Q: The target is a DUF960 domain-containing protein from Brevibacillus: MVERKLFSSDRFVTRGVNEAVPFELQQMLWSILEKRQERGDQLDHLQIFELSAEWVDGEPLQKVLNRQEQPFHEEVFFVDHTENLAIGVTVWIIDSGTYSTALLPEEY

The starting binder is a nanobody: QVQLVESGGGLVQAEGSLRLSCLVSGDISPLYILGWYRQAPGKQREFVARISSGDITRYADSVRGRFTISKDNSKKTLYLQMGSLQPEDTAVYYCRLRQANVYWGQGTQVTVSS

Modelled complex:
């Protein structure tokens, strides 16, 4: 039996995420999941991304807190991209089997 | 644990060039930001340049067009190519890695004489 890799199928993004999160940052959220799978992490079907900024040496840096419940995991990433920062936004990425969707929690 | 080791500092005449290196070893996140910072005597440490794991770069206005940041993933080395150096570029230059934690190198002295 061949086990399907989570978050490897068709990817969809809601209008809410498109409006709240710059495109390059959206790509980085998917990249975080890809890198964690390459690292050998066990991923939950629901991935939570809390987006904020941290000021370092007088410059704002995009902070991404990625967490999941089963197994519990929490990891902070600092990413750089060419568009505006996303602050105070939570994005869920849900794997539904044949596709995955990035959405805002209120869109669920 | 992560260790950063800078090299390549030294004395150079104004309008000269210098290349700094920073060797990164240890447990590195797949997503990180590497950068160069500098501190002149009596001044606060200031940002010089940074490069993300995805090769996105950013420069302080004071060095834009004169300095180039780059990295070689296979050698786990960060570089800063410094051109058109001026006396005001004199400082201790620090390599910094930002991932979940922040790591600093010990610094390398760059002195630009007129």
């Amino acid at each position: 039996m061949v086990e399907r890799k989570l978050f490897s199928s068709d990817r969809f993004v809601t209008r809410g995420v498109n409006e709240a999160v710059p495109f390059e940052l959206q790509q980085m959220l998917w990249s975080i999941l890809e890198k964690r799978q390459e690292r050998g992490d066990q991923l939950d079907h629901l991935q939570i991304f809390e987006l904020s900024a941290e000021w370092v040496d007088g410059e704002p840096l995009q902070k991404v807190l990625n967490r999941q419940e089963q197994p519990f995991h929490e990891e902070v990433f600092f990413v750089d991209h060419t568009e505006n920062l996303a602050i105070g936004v939570t994005v869920w990425i849900i794997d539904s089997g044949t596709y995955s969707t990035a959405l805002l929690p209120e869109e669920y | 644990q992560v260790q950063l080791v800078e090299s390549g500092g030294g004395l150079v005449q104004a309008e000269g060039s210098l290349r700094l290196s920073c060797l990164v070893s240890g447990d590195i996140s797949p997503l990180y930001i590497l950068g160069w910072y500098r501190q002149a005597p009596g001044k606060q440490r200031e940002f010089v340049a940074r490069i993300s794991s995805g090769d996105i770069t950013r420069y302080a206005d004071s060095v834009r067009g004169r300095f180039t940041i780059s990295k070689d993933n296979s050698k786990k080395t960060l570089y800063l190519q410094m051109g058109s150096l001026q006396p005001e570029d004199t400082a201790v230059y620090y390599c910094r890695l930002r991932q979940a934690n922040v790591y600093w190198g010990q610094g390398t002295q760059v002195t630009v004489s007129s």

Where do they meet?

A: The structures and binding outcomes here are all model predictions, not assay measurements. Numbering runs sequentially along each chain. The nanobody's CDR1 lies against a target helix, at I32 and K35, and nearby F77. Its CDR2, CDR3 and framework cover the target's hydrophobic L61 and F78, along with H81 and the acidic E54, D57, E59 and D80.

Q: The first candidate is P30→R/R98→K. In CDR1, P30 rests against the target's K35, while R98 in CDR3 forms a salt bridge with its E54 and lies on F78. Would these replacements compromise the binder's hold?

A: Yes, they likely would. The candidate has no reliable placement on the target. An arginine beside K35 could be repelled, but the two replacements' effects cannot be separated.

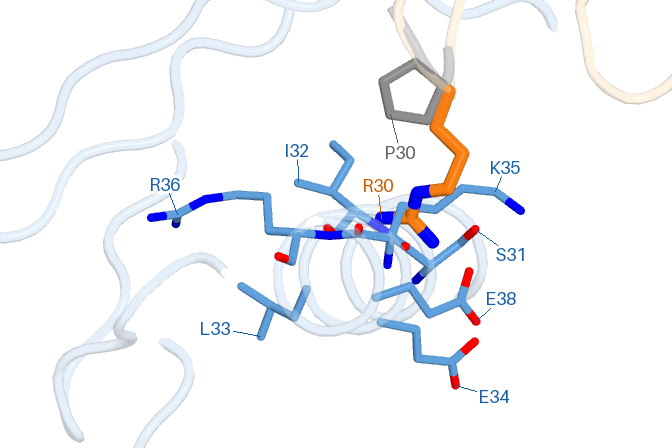
P30→R overlaid on the earlier complex near target I32, K35 and R36, with the old side chain gray, the new one orange and target residues blue. Each close-up shows one of several predicted models, with close polar atoms joined by dashes; the text goes by what most predictions agree on, which may be fewer bonds.

Q: R50 in CDR2 forms salt bridges with the target's E59 and D80. Which direction does binding move with R50→N?

A: Downward, in the prediction, and the binder's position becomes uncertain. Short, neutral asparagine probably cannot stand in for a long cation between two carboxylates.

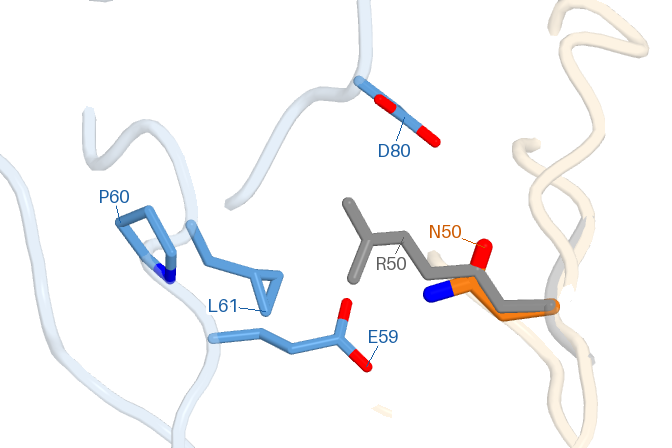
R50→N overlaid on the earlier complex, with target E59, L61 and D80.

Q: R58, also in CDR2, pairs with the target's E59. Is R58→L likely to be harmful to binding?

A: Yes, likely harmful. No dependable binding arrangement emerges. Leucine offers glutamate neither charge nor hydrogen bonds, which may explain the loss.

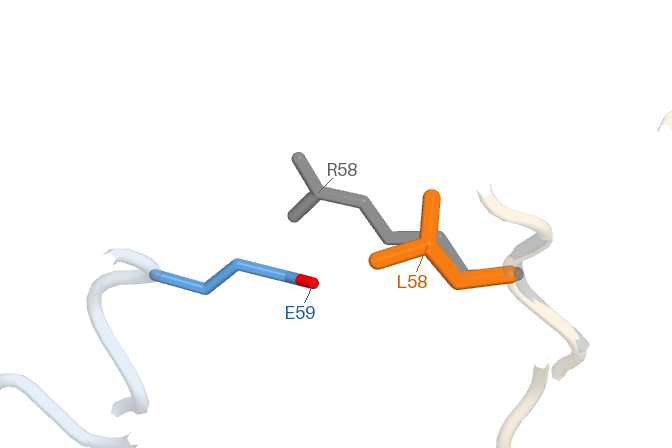
R58→L overlaid on the earlier complex, beside target E59.

Q: If the P30→E/R58→H variant were made, changing the residues that meet the target's K35 and E59, would it lose grip?

A: Yes, its grip is expected to loosen, and its contacts are too uncertain to read. Glutamate could in principle pair with K35, but histidine is shorter than arginine and mostly uncharged. Losing the charge at 58 fits the leucine result, though either replacement could be responsible.

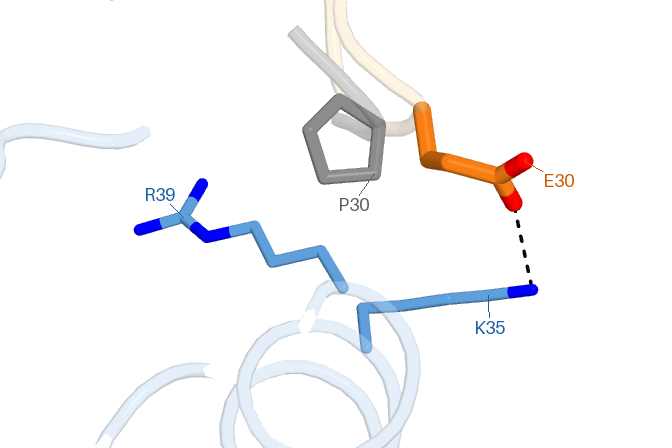
P30→E, with target K35 and R39.

Q: S52 in CDR2 only grazes the target's D80. Is S52→N favourable or unfavourable for binding?

A: Unfavourable, as modelled, with no clear docking position. The larger amide may crowd this spot, though so faint an original contact explains little.

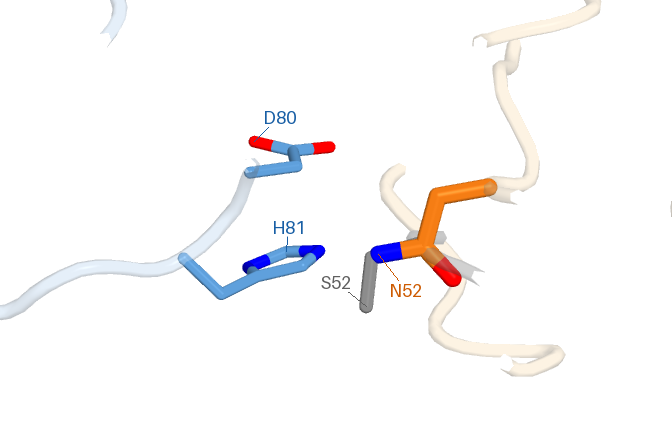
S52→N, with target D80 and H81.

Q: Consider D55→G/R98→F. D55 in CDR2 has no lasting contact with the target, and R98 meets its E54 and F78. Does this candidate gain or lose affinity against the current lead, still the starting design?

A: Neither; predicted affinity is about conserved, so the lead stays. G55 makes no lasting contact either, while F98 gives up the salt bridge and lies against the target's V56 and F78. Hydrophobic contact may make up for the lost charge pair.

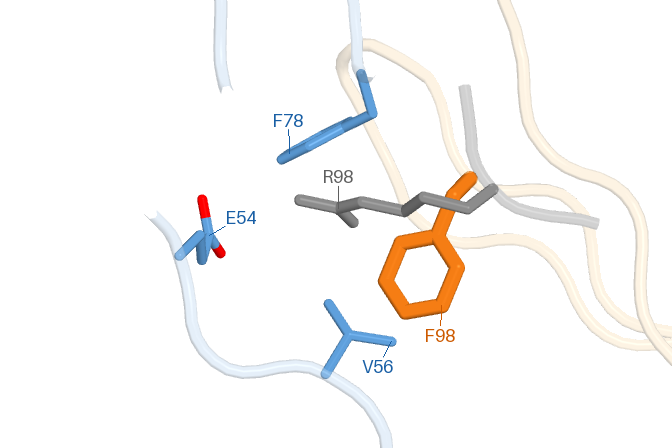
R98→F, with target E54, V56 and F78.

Q: I33 in CDR1 sits against the target's L61 and F78. Would I33→L compromise the hold?

A: Unlikely; the hold probably stays much the same, and the replacement is not kept. Leucine retains F78 and trades L61 for D80, apparently an even exchange in this setting.

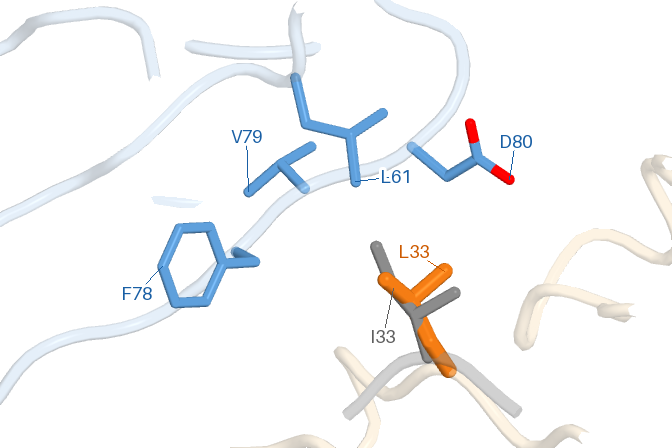
I33→L, with target L61, F78, V79 and D80.

Q: A100 in CDR3 just brushes the target's V76. Which way does binding move with A100→W?

A: The prediction moves downward, and the complex is no longer well defined. There may be too little room beside the target's strand for tryptophan's double ring.

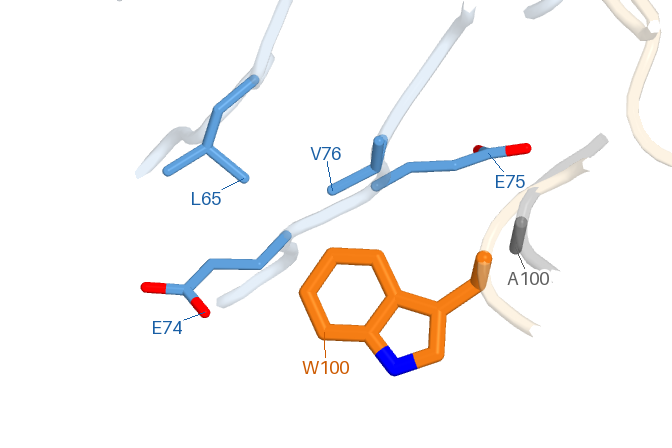
A100→W, with target L65, E74, E75 and V76.

Q: Is P30→F, at the residue resting on the target's K35, likely to be harmful?

A: No, it is predicted to be strongly beneficial, and this becomes the current lead. F30 contacts the target's I32, K35, R36 and F77, although the binder's I33 loses F78. The ring probably covers hydrophobic surface beyond proline's reach, including the hydrocarbon stretches of lysine and arginine. Neither charged residue tried here, each alongside another replacement, gave such a gain.

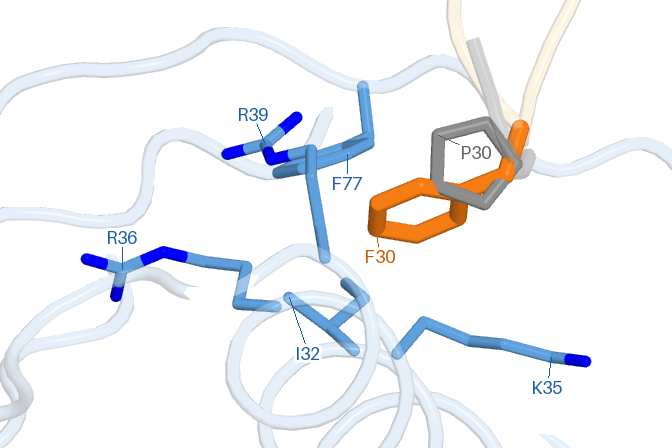
P30→F, with target I32, K35, R36, R39 and F77.

Q: S29 in CDR1 lightly touches the target's E75 and F77, and R98 started out against its E54 and F78. Would S29→R/R98→M lose grip?

A: No, its computed grip tightens, and both replacements join F30 in the current lead. R29 forms a salt bridge with the target's E75, despite lying near the like-charged R39. M98 nestles against the target's V56, L61 and F78. The binder's R96 regains its original pairing with D57, while F30 leaves R36. Both new side chains plausibly suit their surroundings, but this candidate cannot divide the credit.

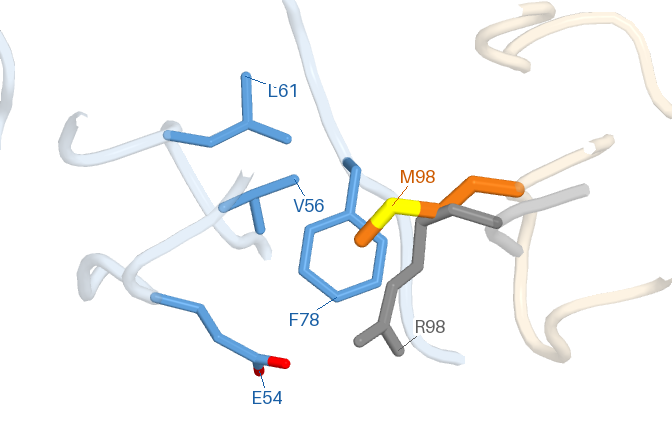
R98→M, with target E54, V56, L61 and F78.

Q: In this lead, I33 rests on the target's L61. Is I33→L favourable or unfavourable here?

A: Strongly unfavourable, by prediction. Leucine touches the target's F78 instead of L61. It also left L61 in the starting design, at no evident cost, so the contacts alone do not explain the drop. The new residues at 29, 30 and 98 may leave less freedom to accommodate a differently branched side chain.

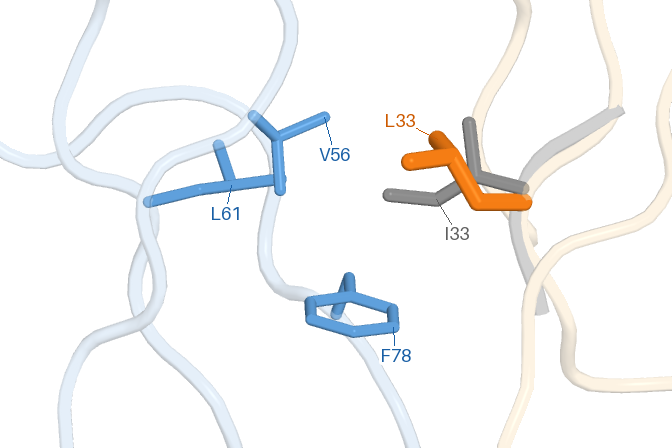
I33→L, with the earlier binder overlaid on the new complex and target V56, L61 and F78.

Q: R50 now bridges the target's D57 and E59. Does R50→H gain or lose affinity against the current lead?

A: It loses a great deal of predicted affinity, and the binder cannot be placed with confidence. Like asparagine, histidine lacks arginine's reach and dependable charge, which this acidic cluster seems to need.

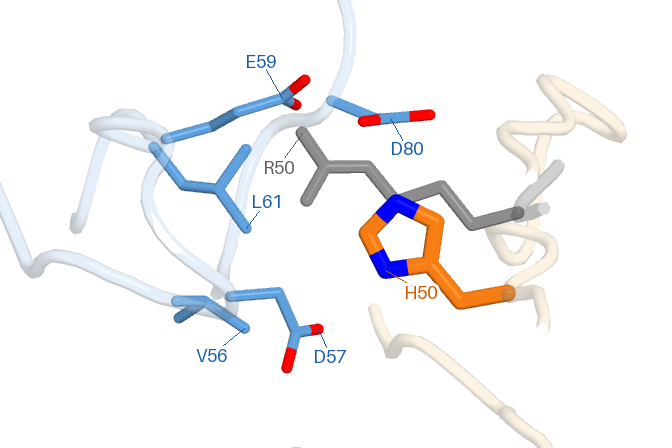
R50→H, with target D57, E59 and D80.

Q: R29 pairs with the target's E75 near R39, and R96 in CDR3 pairs with its D57. Would R29→K/R96→I compromise the hold?

A: Unlikely; the modelled hold is about the same, and the lead is unchanged. K29 keeps the E75 salt bridge, still near R39, while I96 only skims the target's V56. The binder's Y37 shifts its hydrogen bond from D57 to the backbone of V56, its I33 trades L61 for F78 and V79, and its L31 loses a contact with M28. This rearrangement may offset the missing salt bridge at 96.

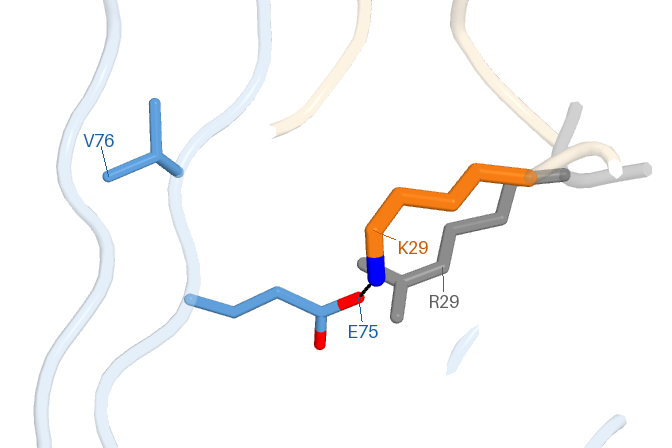
R29→K, with target E75 and V76.

Q: Which direction does binding move with R29→S alone, at the partner of the target's E75?

A: Downward, according to the model. Serine loses the salt bridge and makes only glancing contact with the target's F77. Since M98 is still present, this shows that R29 contributes in its own right, probably because pairing with E75 outweighs any repulsion from R39.

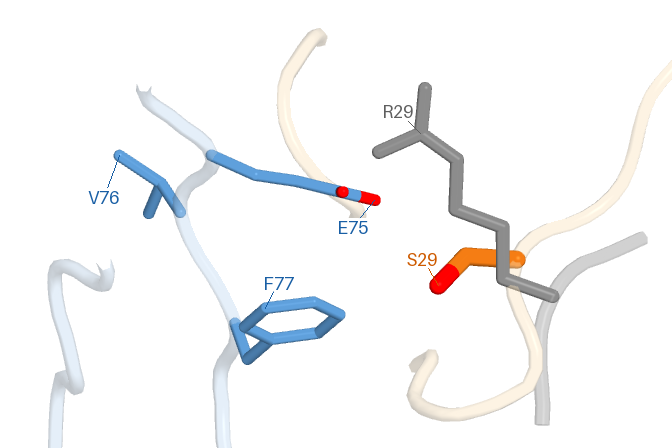
R29→S, with target E75, V76 and F77.

Q: Is R29→S/L31→Q likely to be harmful? R29 pairs with the target's E75, and L31 in CDR1 lies against its M28, I32 and F77.

A: Yes, likely very harmful. S29 hardly reaches E75 and F77, and Q31 keeps only F77. The binder's F30 picks up the target's R36 and R39, but its S52 and I56 lose D80 and H81 respectively. The drop is larger than with R29→S alone, suggesting that a polar amide is a poor match for the hydrophobic patch under position 31.

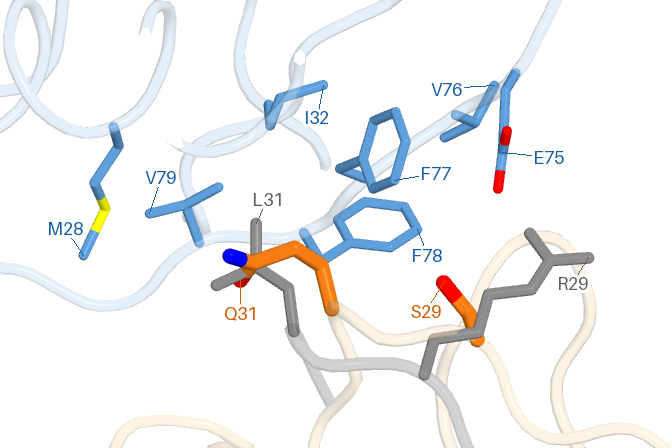
R29→S/L31→Q, with target M28, I32, E75 and F77.

Q: If R96→K were made, at the residue paired with the target's D57, would the binder lose grip?

A: Yes, its predicted grip loosens. Lysine keeps the charge yet finds no stable contact, perhaps because it is shorter and lacks arginine's broad hydrogen-bonding group. The lost salt bridge cannot be the whole explanation, since isoleucine was tolerated here alongside K29.

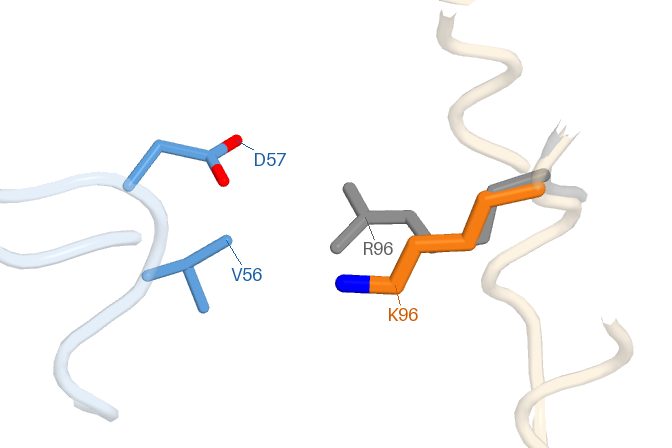
R96→K, with target V56 and D57.

Q: Is A100→G, at the residue brushing the target's V76, favourable or unfavourable?

A: Favourable in the prediction, and it becomes the current lead. G100 only lightly touches the target's V76 and F78. The binder's R29 gains contact with F77, while its F30 loses F77 and its L31 loses M28. These shifts do not clearly explain the gain. Removing the methyl group may let the loop settle more easily, consistent with tryptophan faring worse.

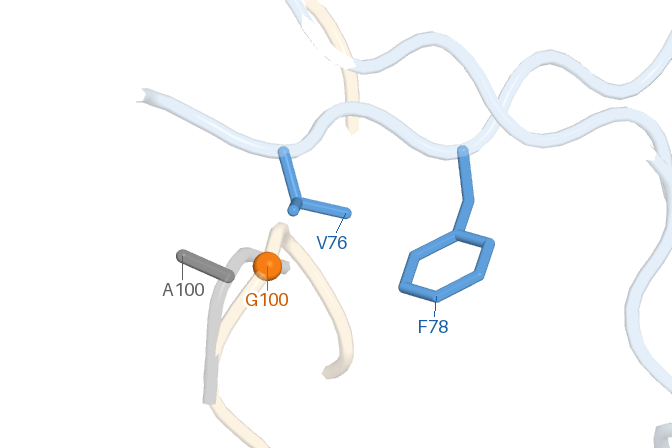
A100→G, with target V76 and F78.

Q: Which design is best overall?

A: The one carrying S29→R/P30→F/R98→M/A100→G, which has a confidently modelled interface and is predicted to bind far better than the start: QVQLVESGGGLVQAEGSLRLSCLVSGDIRFLYILGWYRQAPGKQREFVARISSGDITRYADSVRGRFTISKDNSKKTLYLQMGSLQPEDTAVYYCRLMQGNVYWGQGTQVTVSS

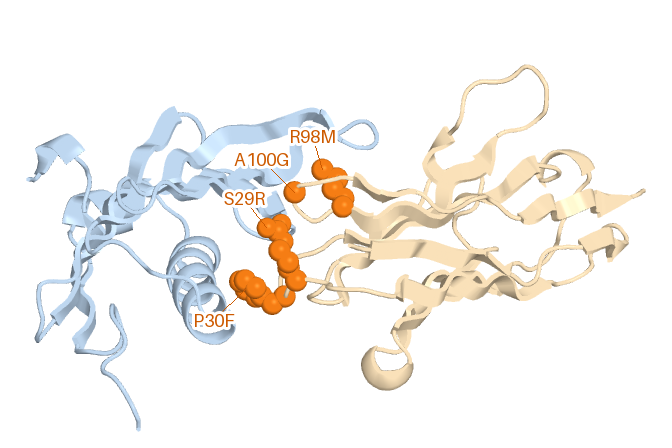
The whole final complex, with the target pale blue, the binder pale orange and side chains that differ from the start as orange spheres.

Q: What does this target want from a binder?

A: The predictions favour hydrophobic contact in CDR1, with positive charges facing the target's acids. That means an aromatic ring at binder position 30 against the helix at S31, I32 and K35, leucine at 31 on I32 and F77, and isoleucine at 33 on L61. Position 29 favours a long cation for E75. Arginine there also lies on F77 and hydrogen-bonds to the backbone of V76, and lysine was tolerated in a paired replacement.

The target's D57, E59 and D80 favour arginines at binder positions 50 and 58. The binder's R96, Y37 and F47 also meet D57, though R96 looks less essential, and its S52 and I56 sit by D80 and H81. In CDR3, a hydrophobic residue such as methionine suits position 98 over the target's V56 and F78, although its effect was never isolated, and glycine is favoured at 100.

The predictions argue against shorter, uncharged residues at 50 or 58, serine at 29, glutamine at 31, asparagine at 52 and bulk at 100. Even conservative replacements deserve caution: lysine at 96 fares worse, and leucine at 33 is tolerated in one design but costly in another.